# Nanobody swaps against a DUF721 domain-containing protein

The target is a DUF721 domain-containing protein from Candidatus Kryptonia.

Target sequence: MRKKGPTLLGEVLIELLKELGIEHKVKEEMALSCWGEVVGPYIARVSFAERVENGVLYVKVENPSWKHHLFMLRREIIKKINDHLKSNAIKEIVFIDVGQNFKNKV

Starting nanobody, numbered sequentially along the chain: QVQLVESGGGLVQPGRSLRLSCAASGYDESIDPTAWYRQAPGKQRELVASILSSGIKDYADSVKGRFTISRDNGKNTVYLQMNSLKPEDTAVYYCNVNLDIYWGQGTQVTVSS

All structures and outcomes here are model predictions, untested by experiment.

## Gly55 to Asp and Asp58 to Gln

In the binder's CDR2, Gly55 grazes target Lys80, and Asp58 brushes target Met72 and Leu73. Of the starting design and this mutant, the better predicted binder is the starting design, by far, so it remains the running best. The mutant has no reliable pose. Such faint contacts do not explain the loss, though the loop may need glycine's flexibility.

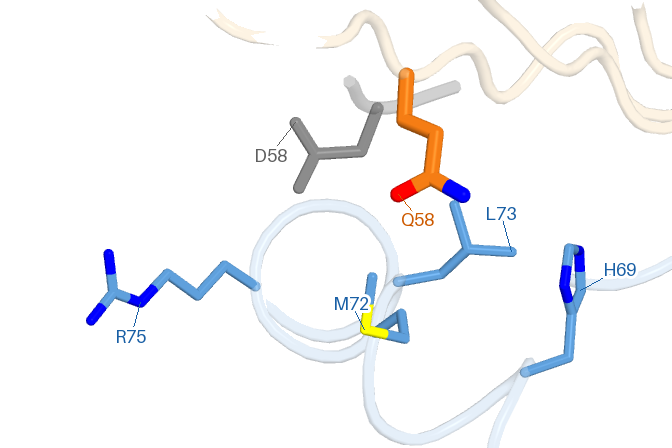
Asp58 to Gln near target Met72, Leu73 and Arg75, with the old side chain gray, the new one orange and target residues blue. Only one of the repeated predictions is pictured each time, with dashes for its possible hydrogen bonds; some don't hold up in repeat predictions, and the text doesn't count them.

## Glu29 to Tyr and Asp32 to Val

In CDR1, Glu29 makes no lasting contact, while Asp32 rests against target Tyr42 and Ile43. The pair is predicted to be strongly unfavorable. No dependable complex forms, and losing Asp32, the residue in contact, is the likelier cause.

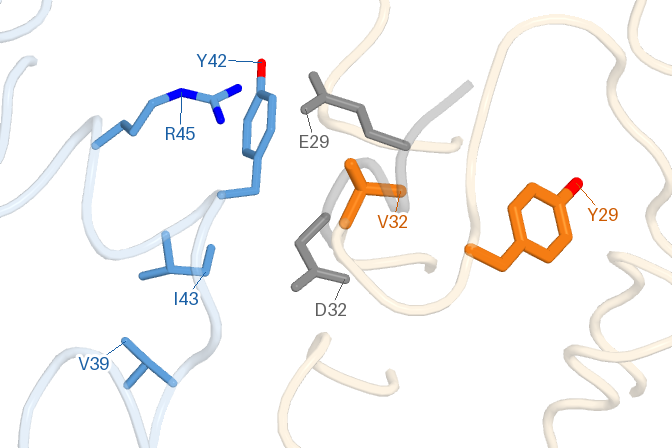
Glu29 to Tyr and Asp32 to Val, overlaid on the earlier pose by target Tyr42, Ile43 and Arg45.

## Asp32 to Lys and Ser50 to Ile

The binder's Asp32 lies against target Tyr42 and Ile43, and Ser50 in CDR2 hydrogen-bonds to target His69. The mutant's predicted affinity falls sharply. Its placement is uncertain, and either the charge reversal or isoleucine's inability to make that bond could be responsible.

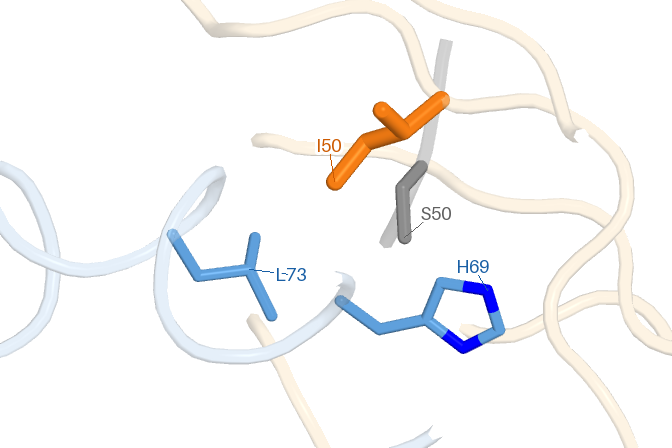
Ser50 to Ile beside target His69 and Leu73.

## Asp32 to Val and Ser54 to Tyr

Alongside the Asp32 swap, this mutant replaces CDR2's Ser54, which hydrogen-bonds to the backbone of target Val38, touches Val39 and bonds to Lys80 through its own backbone. The predicted outcome for binding is a steep decline. No clear pose emerges. Tyrosine is probably too long to replace serine's bond, but the Asp32 swap confounds that reading.

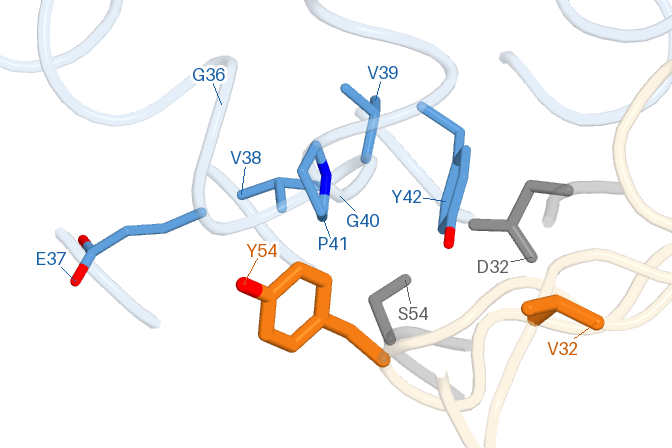
Ser54 to Tyr and Asp32 to Val near target Val38, Val39 and Tyr42.

## Ser54 to Thr

The binder's Ser54, bonded to target Val38 and Lys80, now changes alone. The modelled interface is better than that of the running best, and the swap is kept. Thr54 holds both bonds and adds packing on target Val38, although binder Ile56 loses touch with target Leu73. Threonine likely helps by retaining the hydroxyl while adding a methyl group against a hydrophobic neighbor.

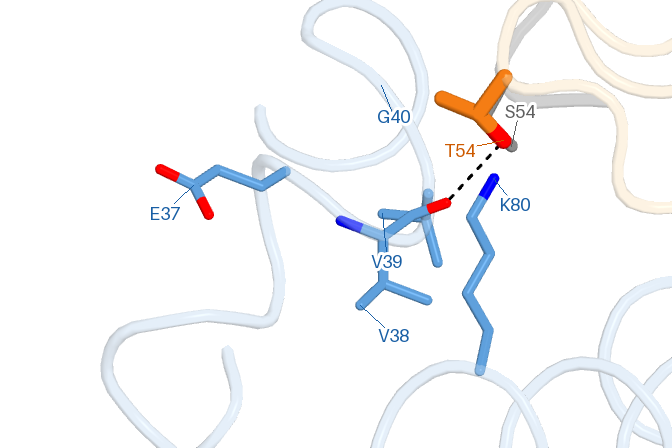
Ser54 to Thr beside target Val38, Val39 and Lys80.

## Pro33 to Leu and Ile56 to Val

Pro33 in CDR1 sits on target Trp66 and His69, and Ile56 in CDR2 touches target Val38, Glu76, Ile77 and Lys80. Between the running best and this mutant, the better predicted binder is the mutant, so both swaps carry forward.

Leu33 keeps proline's partners, while the smaller Val56 retains only target Glu76 and Lys80. Binder Ser30 now reaches target Pro41, and Asp32 gains target Gly40 and a hydrogen bond to the Tyr42 backbone. In exchange, binder Leu52 leaves target Ile43, Thr54 leaves target Val39, and Asn98 loses its bond to target Tyr42. Removing a rigid proline may let CDR1 settle closer, but neither swap is isolated.

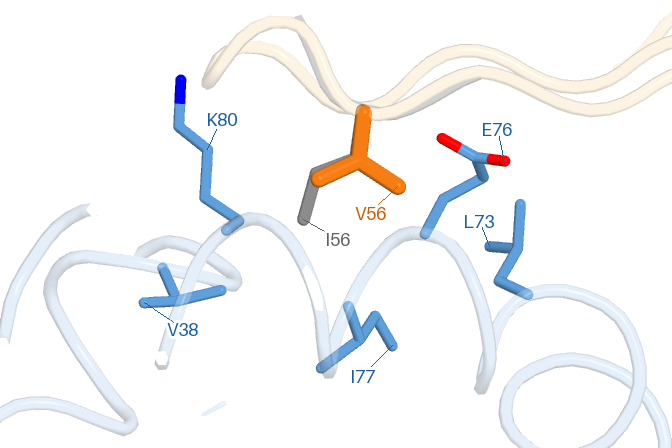
Ile56 to Val among target Val38, Glu76, Ile77 and Lys80.

## Asp32 to Phe and Thr54 to Phe

The binder's Asp32 now hydrogen-bonds to the backbone of target Tyr42 and Ile43, and Thr54 to that of target Val38. The two phenylalanines are predicted to be highly unfavorable. The model cannot place this mutant with confidence, plausibly because bulky rings replace two small polar anchors.

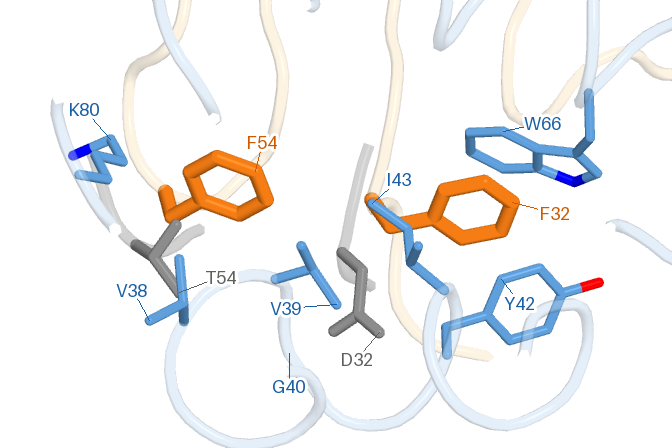
Asp32 to Phe and Thr54 to Phe near target Val38, Tyr42, Ile43 and Lys80.

## Leu33 to Glu and Leu52 to Tyr

The binder's Leu33 covers target Trp66 and His69, while Leu52 in CDR2 lies on target Val39 and Leu73. Computed affinity drops heavily. There is no convincing pose; glutamate may bury a charge against the rings, and tyrosine may crowd a spot that fits leucine.

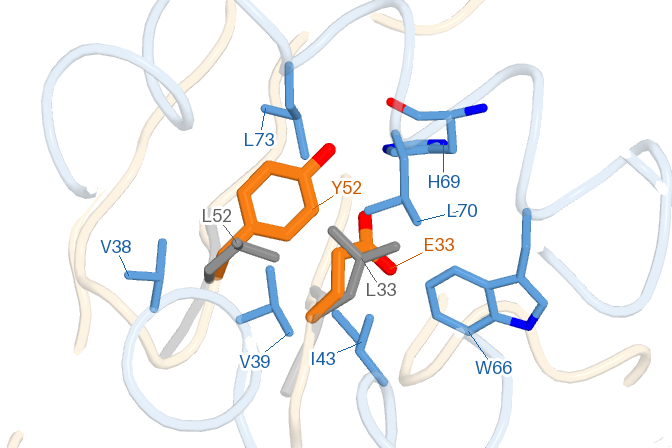
Leu33 to Glu and Leu52 to Tyr, overlaid on the earlier pose by target Val39, Trp66, His69 and Leu73.

## Ser50 to His and Thr54 to Ser

The binder's Ser50 touches and hydrogen-bonds to target His69, and Thr54 bonds to target Val38 and Lys80. The predicted outcome for binding is an improvement, and this mutant becomes the running best.

His50 keeps the bond and extends onto target Met72 and Leu73, while Ser54 preserves threonine's contacts. The binder's framework Tyr37 gains a hydrogen bond to target His69, Leu52 reaches target Ile77, and Asn98 in CDR3 meets target Trp66. Histidine plausibly fills space while remaining polar, though the paired swap leaves the credit unsettled.

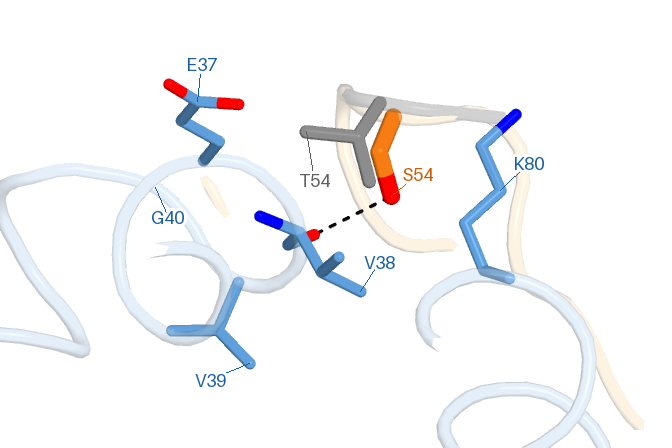
Thr54 to Ser beside target Val38, Val39 and Lys80.

## Glu29 to Gly and Asp32 to Leu

The binder's Glu29 now leans on target Tyr42 and forms a salt bridge with Arg45, while Asp32 bonds to the backbone of target Tyr42 and Ile43. The modelled interface is far worse than that of the running best. No stable placement is found. Those backbone groups lie near the start of a helix, where aspartate can accept hydrogen bonds and leucine's side chain cannot; losing the salt bridge may also matter.

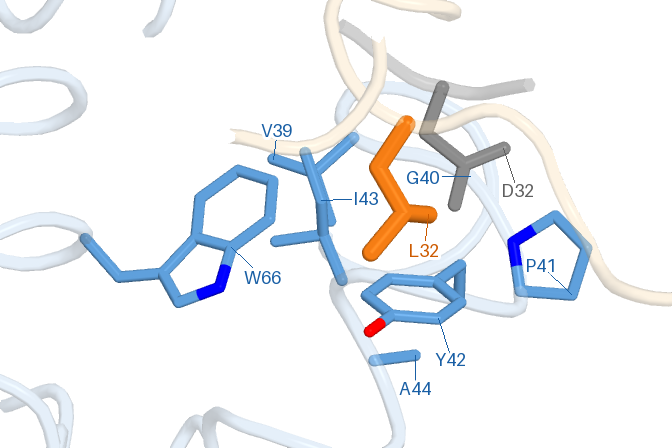
Asp32 to Leu, overlaid on the earlier pose by target Gly40, Tyr42 and Ile43.

## Leu33 to Glu and His50 to Glu

Both binder residues touch target His69, with Leu33 also on Trp66 and His50 on Met72 and Leu73. Of the two designs, the running best is predicted to bind much better. The mutant's pose is unresolved, perhaps because two neighboring negative charges are costly to bury on this largely nonpolar patch.

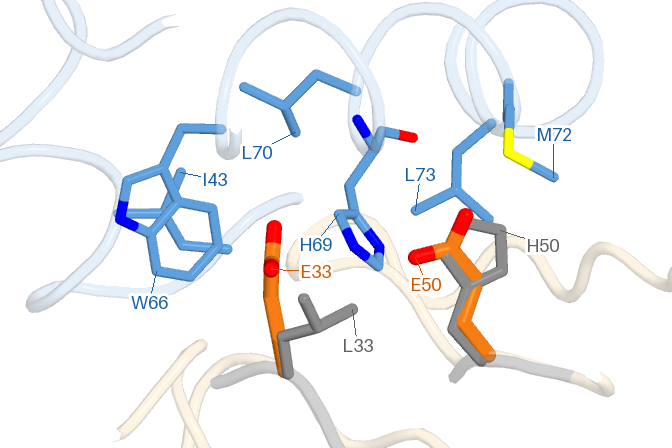
Leu33 to Glu and His50 to Glu, overlaid on the earlier pose by target Trp66, His69, Met72 and Leu73.

## Glu29 to Phe and Asp32 to Leu

The binder's Glu29 pairs with target Arg45, and Asp32 grips the target backbone at Tyr42 and Ile43. This combination is computed to be very unfavorable. The mutant finds no trustworthy pose, suggesting that added hydrophobic surface cannot replace these polar links.

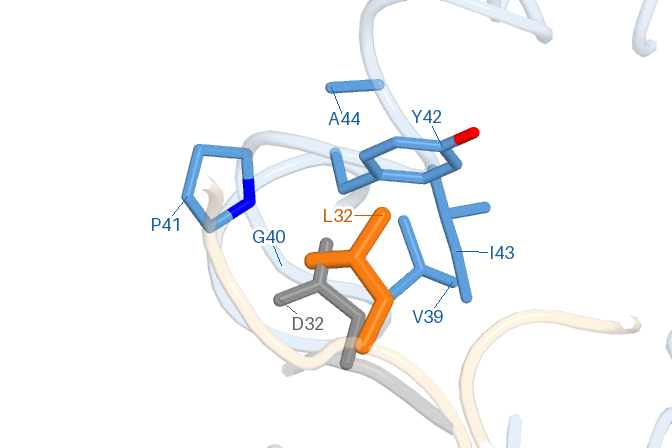
Asp32 to Leu, overlaid on the earlier pose by target Val39, Tyr42 and Ile43.

## Leu33 to Pro and Val56 to Ile

The binder's Leu33 sits on target Trp66 and His69, and Val56 now touches target Leu73, Glu76, Ile77 and Lys80. Predicted affinity decreases greatly. The pose is uncertain even though both residues are back to their starting identities. This mutant differs from the start only by His50, so that histidine appears to need Leu33, Val56 or both.

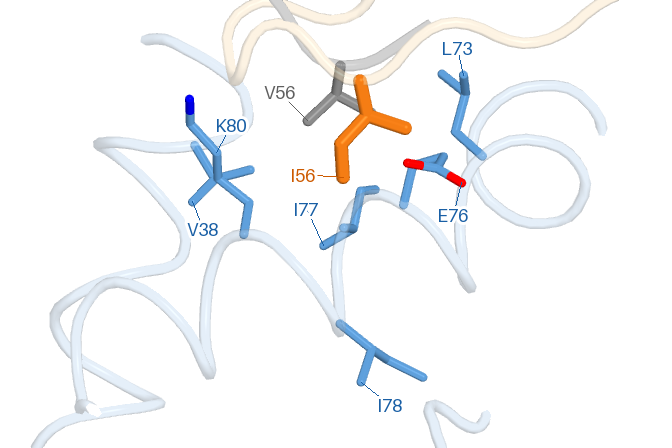
Val56 to Ile, overlaid on the earlier pose by target Leu73, Glu76, Ile77 and Lys80.

## Ser54 to Asp and Lys57 to Ala

In CDR2, Ser54 bonds to the backbone of target Val38, while Lys57 only skims target Leu73 and Glu76. The expected outcome for binding is a large decline. No firm pose results. Aspartate probably cannot stand in for a hydroxyl that donates a bond to a backbone carbonyl, though losing lysine may contribute.

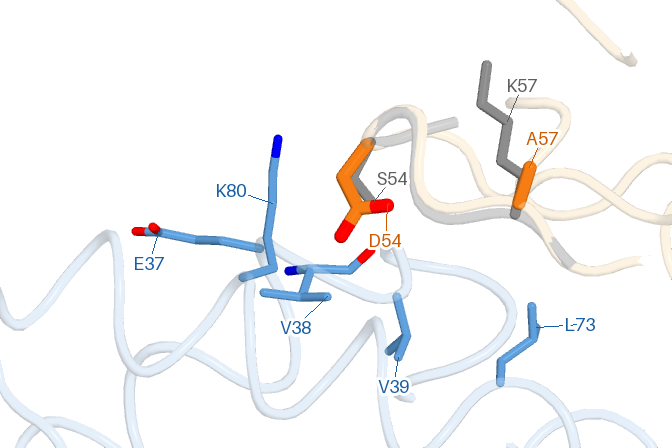
Ser54 to Asp and Lys57 to Ala, overlaid on the earlier pose by target Val38, Leu73 and Lys80.

## Ser30 to Phe and Asp32 to Val

In CDR1, Ser30 touches target Pro41, and Asp32 nestles against target Val39, Gly40, Tyr42 and Ile43. The predicted interface is much poorer than that of the running best. The model settles on no pose, consistent with every other replacement of Asp32, although phenylalanine could also crowd the site.

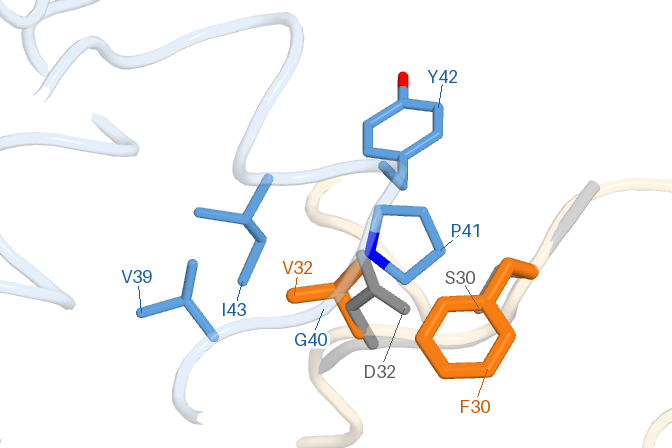
Ser30 to Phe and Asp32 to Val, overlaid on the earlier pose by target Pro41, Tyr42 and Ile43.

## His50 to Gln and Leu99 to Trp

The binder's His50 spans target His69, Met72 and Leu73, and Leu99 in CDR3 lies on target Ser65, Trp66 and His69. Of the two designs, the better predicted binder is the running best, by a wide margin.

Gln50 bonds to both the side chain and backbone of target His69 and touches Leu73, but loses Met72. Trp99 keeps leucine's partners, and binder Asp58 gains target Met72 and Leu73. These contacts do not explain so large a loss.

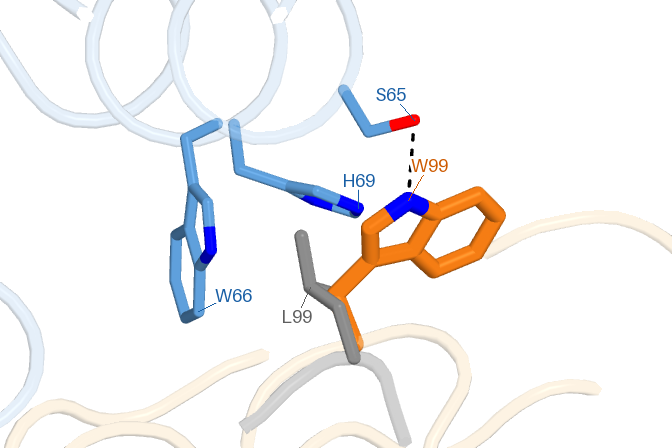
Leu99 to Trp against target Ser65, Trp66 and His69.

## Glu29 to Pro and Ser54 to Asp

The binder's Glu29 holds the salt bridge to target Arg45, and Ser54 the bond to the backbone of target Val38. The pair is predicted to be severely unfavorable. The complex is poorly defined, possibly because both links go at once and proline constrains CDR1.

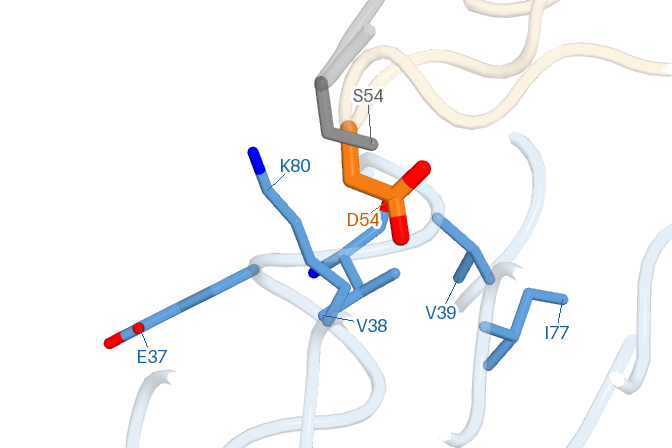
Ser54 to Asp, overlaid on the earlier pose by target Glu37, Val38 and Lys80.

## The resulting design

The best design overall carries Pro33 to Leu, Ser50 to His and Ile56 to Val, with Ser54 restored. It is predicted to bind far better than the start, with a confidently modelled interface.

Final sequence: QVQLVESGGGLVQPGRSLRLSCAASGYDESIDLTAWYRQAPGKQRELVAHILSSGVKDYADSVKGRFTISRDNGKNTVYLQMNSLKPEDTAVYYCNVNLDIYWGQGTQVTVSS

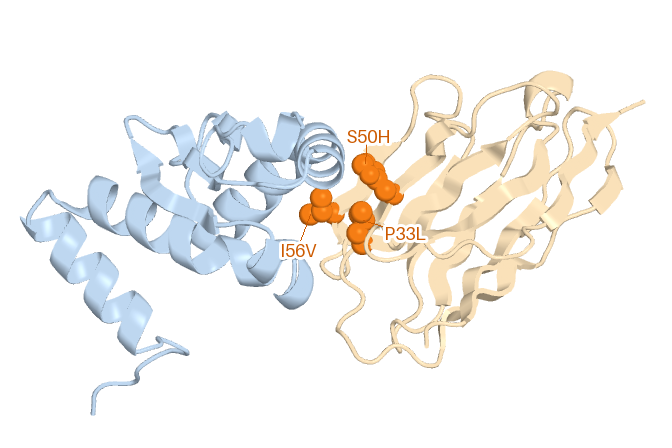
The whole final complex, with the target pale blue, the binder pale orange and side chains that differ from the start as orange spheres.

## What this target wants

The predictions favor small polar anchors on the target's backbone: binder Asp32 at target Tyr42 and Ile43, and serine or threonine at binder position 54 against target Val38. Binder Glu29 adds a salt bridge to target Arg45.

They also favor moderate hydrophobic side chains: binder Leu33 and Leu99 on target Trp66 and His69, framework Leu47 on target His69 and Met72, and Leu52 and Val56 along target Leu73 and Ile77. Binder His50 and Tyr37 hydrogen-bond to target His69, and His50 is best kept together with Leu33 and Val56.

They disfavor replacing binder Asp32, putting aromatics or aspartate at 54, adding negative charge at 33 or 50, and enlarging 52 or 99. Each of these warnings comes from paired swaps, so blame on any one position remains an inference.